# Fitting a nanobody to the helices and loops of a LisH domain-containing protein

A binder at this site had to cover two kinds of chemistry: helical surface where nonpolar side chains lay among polar ones, and loops, one rich in proline, offering backbone groups for hydrogen bonding. The target was a LisH domain-containing protein from Tritrichomonadida, and the binder was a nanobody. All structures and changes in binding described here were predicted, not measured.

Target: MEFLTGFIQSTQQSVVDGAQELAEEKNIKQKIFNEAQEYAQLIANHIKNPDSKPPPEFPPLPLDTDNDLIEYYFVLDFLESIGLKFSPTIFRYETQRTNEFVDRAFIRDSLNLRSYDKTPLLVQLIEEIRKSQEK

Starting nanobody: QVQLQESGGGLVQPGGSLRLSCAASGRIPSNNFGSWFRQAPGKEREFVATANSIFDFTFYADSVQGRFTVSRDNAKNTVYLQMNSLKPEDTAVYYCAIFDVVGGRISEAYWGQGTQVTVSS

Predicted structure:
């Protein structure tokens, strides 16, 4: 009796495991946001109960120098320029710079790149490098 | 500064449904939690539900799980609370709140004036 019951339970668990693996593959896109959702849960718990333990700090990316800002804006501009739906939002979120926008006037003043058209900053930089190499 | 205006409250019979709306205006933070709280007479205000502005994340109090649904329309800066299978114990003033979140901390909280929901025969 116990052996047969154990065998049946083991077989049923194998079927459940297989179905769970398939379901997990279909939800792979959701796994990218798992850590952010867990963190959002901790914030929501603190909203619900201010006396609860606060979540770990997730401080904004320090952008202390002009080069830090230039790097940030180039990456953000690139992600937006190739039409990704989620990456610009995730990048702003993970760096905790959610109100950040590409400051093209700052880039123009810093690197003498164009600010008056929509040509991606990386494309402009490559054009300038190639021009200098032709001579 | 964010201003919040709730609407959709009223009188409903037990088992009925209501949909609350919270219209936000002003300088709305990009990363926020649009939340609903409620306060019944003589009780402390209690959390009901919250939805994040960036991710498809929602969170509910146990007492409303499965009956209430929080949602957002970011283009309209509006947070909704769909309340189904209402019970007399859901009778309260319902408040909308927006929590500005920076670095895992609430930096500002904005509150509406509240809308009355009454569940009675």
């Amino acid at each position: 009796m116990e052996f047969l019951t154990g065998f049946i339970q083991s077989t049923q668990q194998s079927v459940v495991d297989g179905a769970q693996e398939l379901a997990e593959e279909k939800n792979i896109k959701q796994k990218i946001f798992n850590e952010a959702q867990e963190y959002a849960q901790l914030i929501a718990n603190h909203i619900k109960n201010p006396d609860s333990k606060p979540p770990p700090e997730f401080p904004p990316l320090p952008l202390d120098t002009d080069n830090d800002l230039i790097e940030y804006y180039f990456v953000l501009d690139f992600l937006e320029s190739i039409g990704l739906k989620f990456s610009p939002t995730i990048f702003r979120y993970e760096t905790q710079r959610t109100n950040e926008f590409v400051d093209r006037a700052f880039i123009r003043d810093s690197l003498n790149l164009r600010s008056y058209d929509k040509t991606p900053l990386l494309v402009q930089l490559i054009e300038e490098i190639r021009k200098s190499q032709e001579k | 500064q964010v201003q919040l205006q709730e609407s959709g409250g009223g009188l409903v019979q037990p088992g009925g449904s209501l949909r609350l709306s919270c219209a936000a205006s002003g300088r709305i933070p990009s990363n926020n939690f649009g939340s609903w709280f409620r306060q019944a007479p003589g009780k402390e205000r209690e959390f009901v539900a919250t939805a994040n502005s960036i991710f498809d994340f929602t969170f509910y109090a146990d007492s409303v799980q499965g009956r209430f649904t929080v949602s957002r329309d970011n283009a309209k800066n509006t947070v909704y609370l769909q309340m189904n299978s209402l019970k007399p114990e859901d009778t309260a003033v319902y408040y909308c709140a927006i929590f500005d979140v920076v670095g895992g901390r609430i930096s500002e909280a904005y509150w509406g004036q509240g809308t009355q929901v009454t569940v009675s025969s």

Numbering runs sequentially along each chain, without an antibody scheme. Each trial mutated the parent sequence, the best nanobody so far.

## Trial 1: Ser30Lys + Ser35Tyr + Gly104Phe

In CDR1, Ser30 hydrogen-bonded to target Asn99 and Ser35 grazed target Ile47. CDR3 Gly104 lay lightly against target Tyr39, Ile43, Pro55 and Phe58. The prediction flagged a possible affinity loss. No reliable pose emerged; three larger side chains may have crowded the interface.

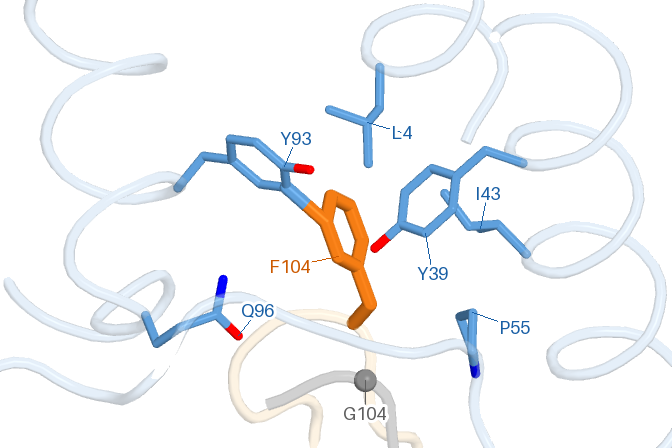
Gly104Phe near target Tyr39, Ile43 and Pro55, with the old side chain gray, the new one orange and target residues blue. Here and below, any dashes link polar atoms that lie close in one sampled model; some don't hold up in repeat predictions, and the text doesn't count them.

## Trial 2: Phe33Gln + Phe55Leu + Ile106Thr

CDR1 Phe33 rested on target Ala40, Ile43 and Ile47, CDR2 Phe55 on target Ala36 and Tyr93, and CDR3 Ile106 on target Ile47. Given these mutations, the variant was expected to bind less well than the parent sequence. Its placement was uncertain, perhaps because each mutation removed nonpolar surface.

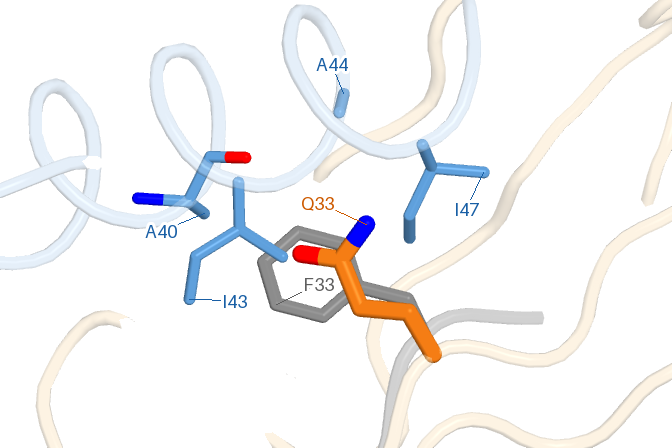
Phe33Gln near target Ala40, Ile43 and Ile47.

## Trial 3: Ser30Leu + Phe57Ser + Gly103Ile

Ser30 bonded to target Asn99, CDR2 Phe57 covered target Gln37, Ala40, Gln41 and Ala44, and CDR3 Gly103 paired backbones with target Phe58. For this variant, predicted affinity declined. No pose was convincing. Losing a ring that spanned two helical turns was one plausible cause.

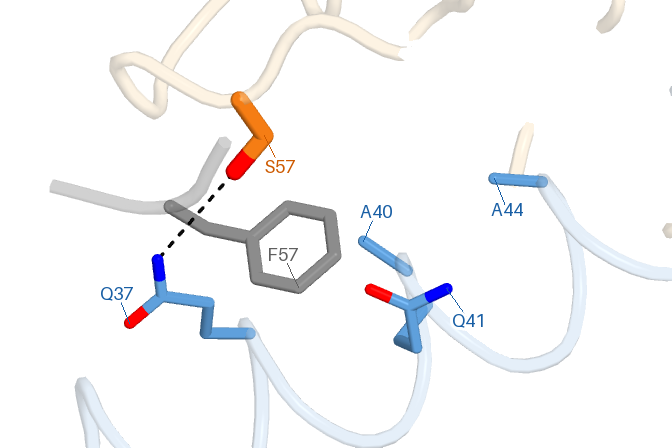
Phe57Ser near target Gln37, Ala40, Gln41 and Ala44.

## Trial 4: Ser35Gly + Phe57Met + Gly103Ser

Ser35 brushed target Ile47, Phe57 lay along the same helix, and Gly103 bonded to target Phe58. The model flagged a possible loss of affinity and could not place the variant confidently. Flexible methionine may have substituted poorly for a flat ring, though its effect was not isolated.

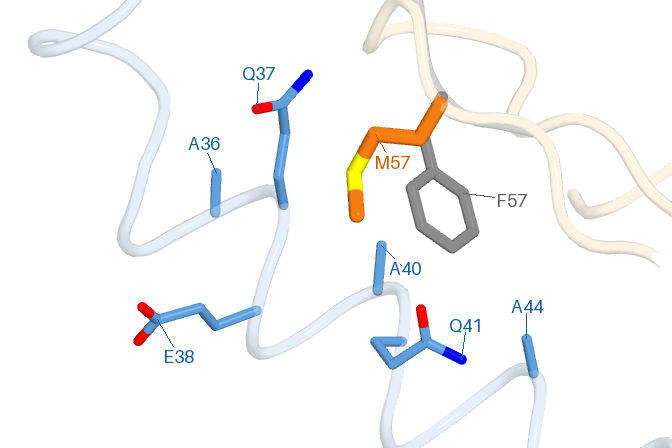
Phe57Met, overlaid on the earlier pose, near target Gln37, Ala40, Gln41 and Ala44.

## Trial 5: Gly103Asn + Gly104Asn

Gly103 had its backbone bond to target Phe58, while Gly104 only skimmed the surface around target Tyr39 and Pro55. The variant was expected to far surpass the parent sequence in binding.

Asn103 hydrogen-bonded to target Glu57 and the Phe58 backbone, and packed against target Glu57 and Pro59. Asn104 settled against target Tyr39 and Pro55 and bonded to the Pro56 backbone, although binder Phe55 left target Tyr93. Asparagine can donate hydrogen bonds and tolerates some glycine-like backbone angles, which probably suited a loop rich in prolines, whose backbones accept such bonds but cannot donate them. Both mutations were carried forward, sharing the credit.

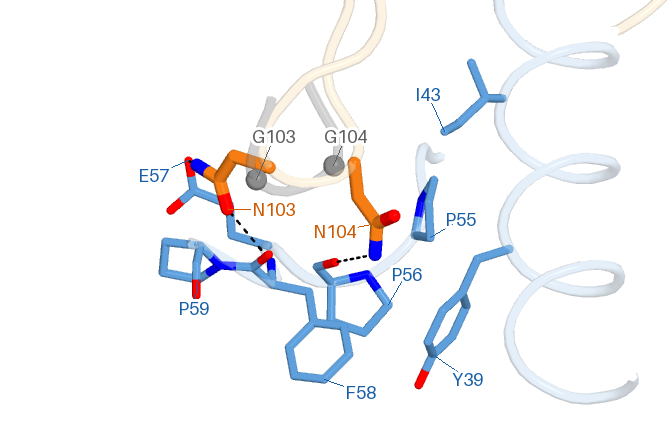
Gly103Asn + Gly104Asn near target Tyr39 and the Pro55 to Pro59 loop.

## Trial 6: Phe99Leu + Val101Arg + Asn104Lys

In CDR3, Phe99 touched target Ile47, Val101 touched target Ile43, and Asn104 bonded to target Pro56. Modelled affinity fell sharply. No dependable pose remained; long, charged side chains may have been costly to bury near these isoleucines.

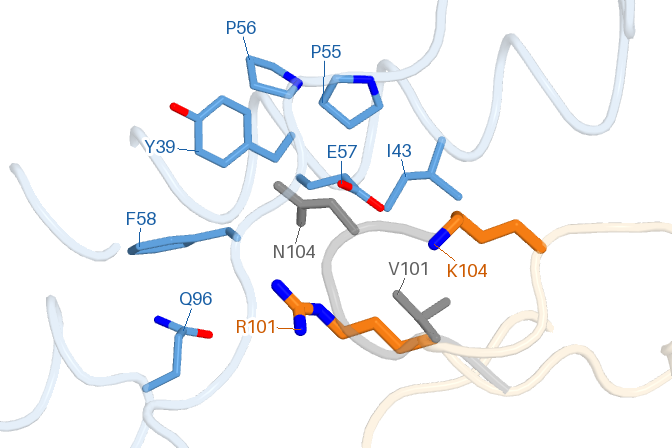
Asn104Lys + Val101Arg, overlaid on the earlier pose, near target Tyr39, Ile43 and Pro56.

## Trial 7: Phe59Tyr + Asn103Ser + Asn104His

CDR2 Phe59 lay on target Gln41, Ala44 and Asn45, while the asparagines held the proline-rich loop. The prediction flagged a possible affinity loss.

Tyr59 shifted toward target Lys48, Ser103 had no stable partner, and His104 kept only target Pro55. Binder Arg105 also released the loop. A new salt bridge between binder Arg27 and target Asp66 apparently could not compensate.

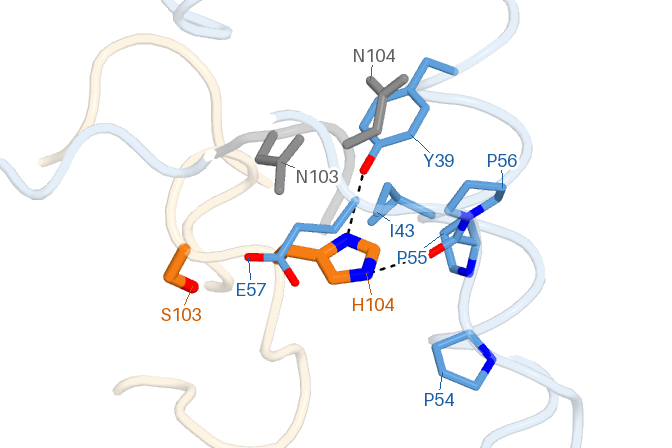
Asn104His + Asn103Ser near target Tyr39, Pro55 and Glu57, with the old binder overlaid on the new pose.

## Trial 8: Phe33Tyr + Asn104Gly

Binder Phe33 sat on target Ala40, Ile43, Ala44 and Ile47; Asn104 engaged target Tyr39, Pro55 and Pro56. The variant was expected to fall far short of the parent sequence in binding.

Tyr33 bonded to the backbone of target Ala40, and Gly104 to target Tyr39. However, the Pro56 bond vanished, Asn103 lost its bond to target Glu57, and Phe57 left target Gln41 and Ala44. The new bonds seemingly did not repay those losses.

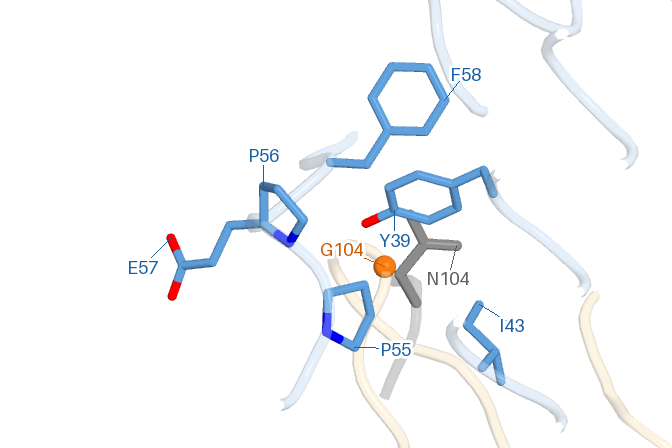
Asn104Gly near target Tyr39, Pro55 and Pro56.

## Trial 9: Phe33Ala + Thr50Arg + Phe57Leu

Binder Phe33 and Phe57 covered the helix around target Ala40, and CDR2 Thr50 grazed target Ala44 and Ile47. Predicted affinity declined steeply. The complex was poorly defined, plausibly because two rings were removed and a bulky charge arrived beside nonpolar surface.

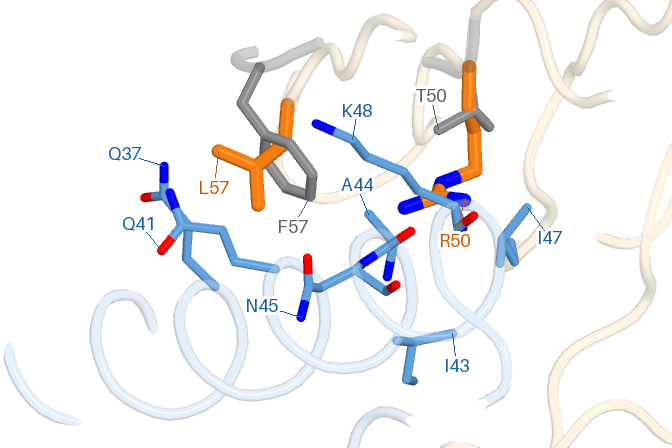
Phe57Leu + Thr50Arg, overlaid on the earlier pose, near target Gln41, Ala44 and Ile47.

## Trial 10: Phe33Trp + Phe55Ser + Asn103His

Binder Phe33 covered target Ile43 and Ile47, Phe55 met target Phe33, Ala36, Gln37 and Ala40, and Asn103 bonded to target Glu57 and Phe58. The model flagged a possible large affinity loss. Without a trustworthy pose, crowding by tryptophan, lost packing and broken hydrogen bonds all remained candidate causes.

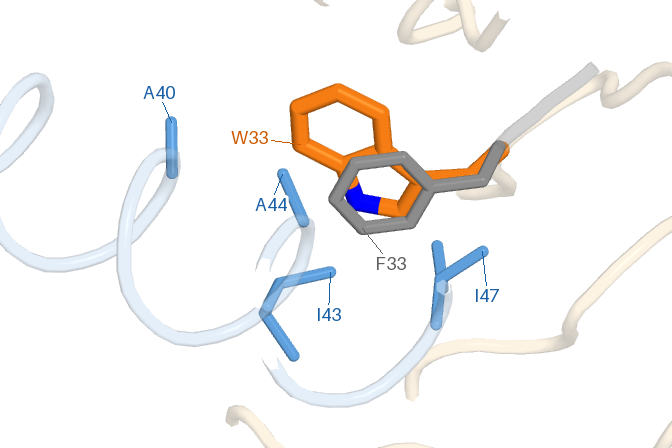
Phe33Trp near target Ala40, Ile43 and Ile47.

## Trial 11: Phe55Tyr + Arg105Ser

Phe55 lay around target Ala36. CDR3 Arg105 rested on target Pro54 and Glu57 and bonded to the Pro55 backbone. Binding was expected to be weaker than for the parent sequence.

Tyr55 retained target Phe33 and Ala36, but Ser105 merely brushed target Glu57. Asn103 lost its bond to that glutamate, and Phe57 slid along the helix. Serine was probably too short to hold the loop.

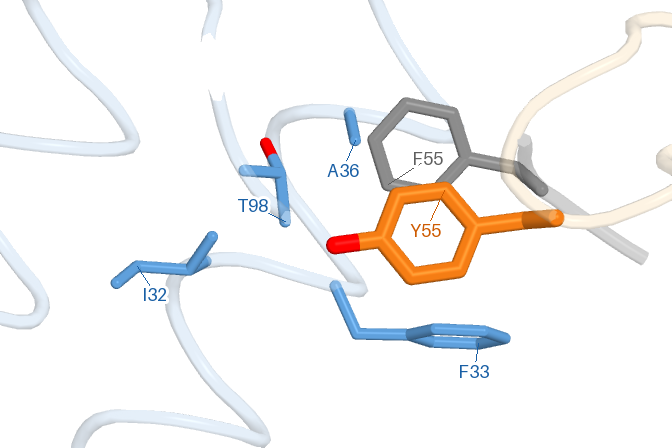
Phe55Tyr near target Phe33 and Ala36, with the old binder overlaid on the new pose.

## Trial 12: Pro29Phe + Ser30Phe + Ser107Ala

In the parent sequence, CDR1 Pro29 and Ser30 and CDR3 Ser107 had no lasting target contacts. For this variant, predicted affinity improved.

Phe29 packed on target Thr98. Phe30 lay against target Thr89 and Arg92 and paired backbones with Thr98, while Ala107 remained out of contact. Binder Ile54 and Phe55 gained target Tyr93, although Ile106 left target Ile47. The rings likely extended the interface over the carbon-rich parts of polar side chains. All three mutations were carried forward, their separate effects untested.

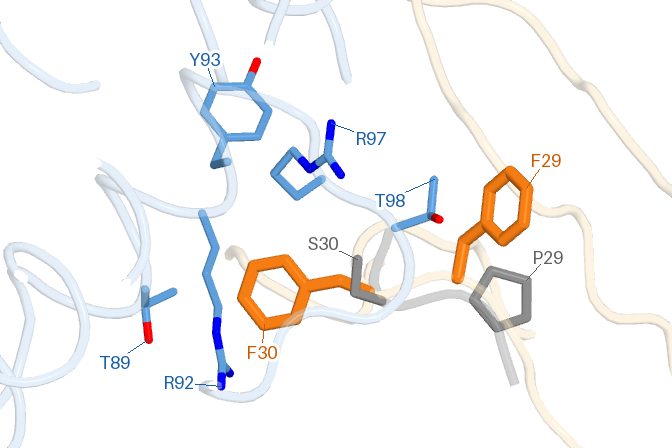
Ser30Phe + Pro29Phe near target Thr89, Arg92 and Thr98, with the old binder overlaid on the new pose.

## Trial 13: Ile28Leu + Asn31Gly + Asn104Met

In CDR1, Ile28 grazed target Thr98 and Asn99, and Asn31 grazed target Tyr93. Asn104 packed on target Tyr39, Pro55 and Phe58 and bonded to Pro56. The prediction flagged a possible large drop in affinity.

Met104 kept the packing but not the hydrogen bond. Leu28 and Gly31 had no steady partners, Phe29 left target Thr98, and Phe30 lost target Thr89 and its backbone bond. Either the missing Pro56 bond or a loosened CDR1 could have been responsible.

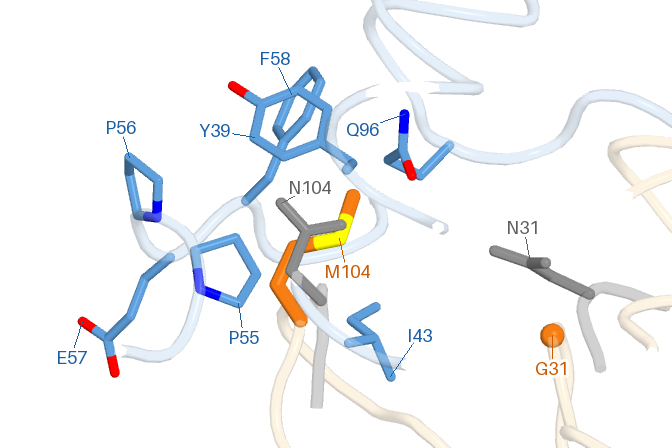
Asn104Met + Asn31Gly, with target Tyr39, Pro55, Pro56 and Phe58.

## Trial 14: Phe33Gly + Phe55Arg + Asn104Glu

Binder Phe33 covered target Ala40, Ile43 and Ile47, Phe55 touched target Phe33, Ala36 and Tyr93, and Asn104 bonded to target Pro56. The variant was expected to bind far less well than the parent sequence. No credible pose emerged. Two rings were gone, and charged glutamate presumably could not replace a hydrogen-bond donor.

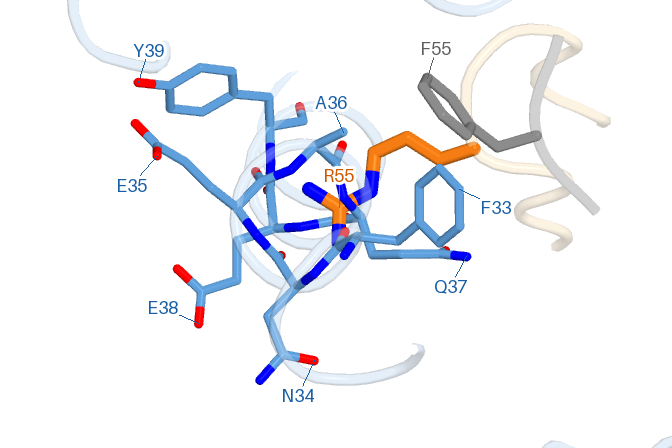
Phe55Arg, overlaid on the earlier pose, near target Phe33, Ala36 and Gln37.

## Trial 15: Arg27Thr + Phe55Met + Asp56Ile

CDR1 Arg27 brushed target Asn99 and Phe101, Phe55 met target Phe33, Ala36 and Tyr93, and CDR2 Asp56 grazed target Gln37. Computed affinity declined.

Thr27 and Ile56 made no stable contacts, and Met55 only skimmed target Phe33. Phe57 shifted toward that residue, while Phe29 and Phe30 released target Thr98. Weaker packing in both CDRs probably contributed.

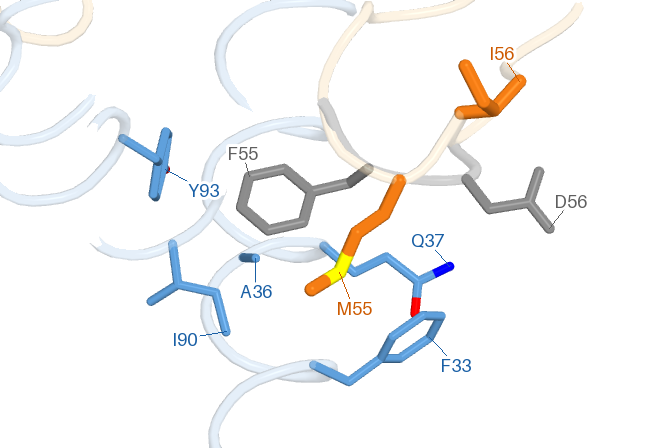
Phe55Met + Asp56Ile near target Phe33, Ala36, Gln37 and Tyr93.

## What the predictions favored

The best design came from trial 12 and carried Pro29Phe + Ser30Phe + Gly103Asn + Gly104Asn + Ser107Ala. It was predicted to bind far better than the starting nanobody, with moderate confidence in its interface.

Final nanobody: QVQLQESGGGLVQPGGSLRLSCAASGRIFFNNFGSWFRQAPGKEREFVATANSIFDFTFYADSVQGRFTVSRDNAKNTVYLQMNSLKPEDTAVYYCAIFDVVNNRIAEAYWGQGTQVTVSS

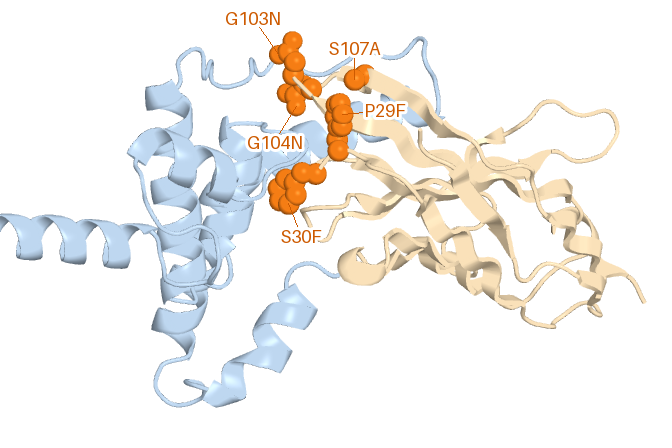
The final complex, with the target pale blue, the binder pale orange and side chains that differ from the start as orange spheres.

Along the target helix from Phe33 to Lys48, the predictions favored keeping phenylalanines at binder positions 33, 55, 57 and 59, supported by framework Phe37 and Phe47 and CDR3 Phe99 and Val101. Against the proline-rich loop, they favored compact amides at 103 and 104, with Arg105 also bonding to the target backbone. Near target Thr89, Arg92 and Thr98, they favored aromatic rings at 29 and 30.

The changes to avoid, judging from combined mutations, were shrinking or enlarging the helix-facing rings, introducing charge beside target Ile43 and Ile47, and giving up the CDR3 hydrogen bonds to the loop.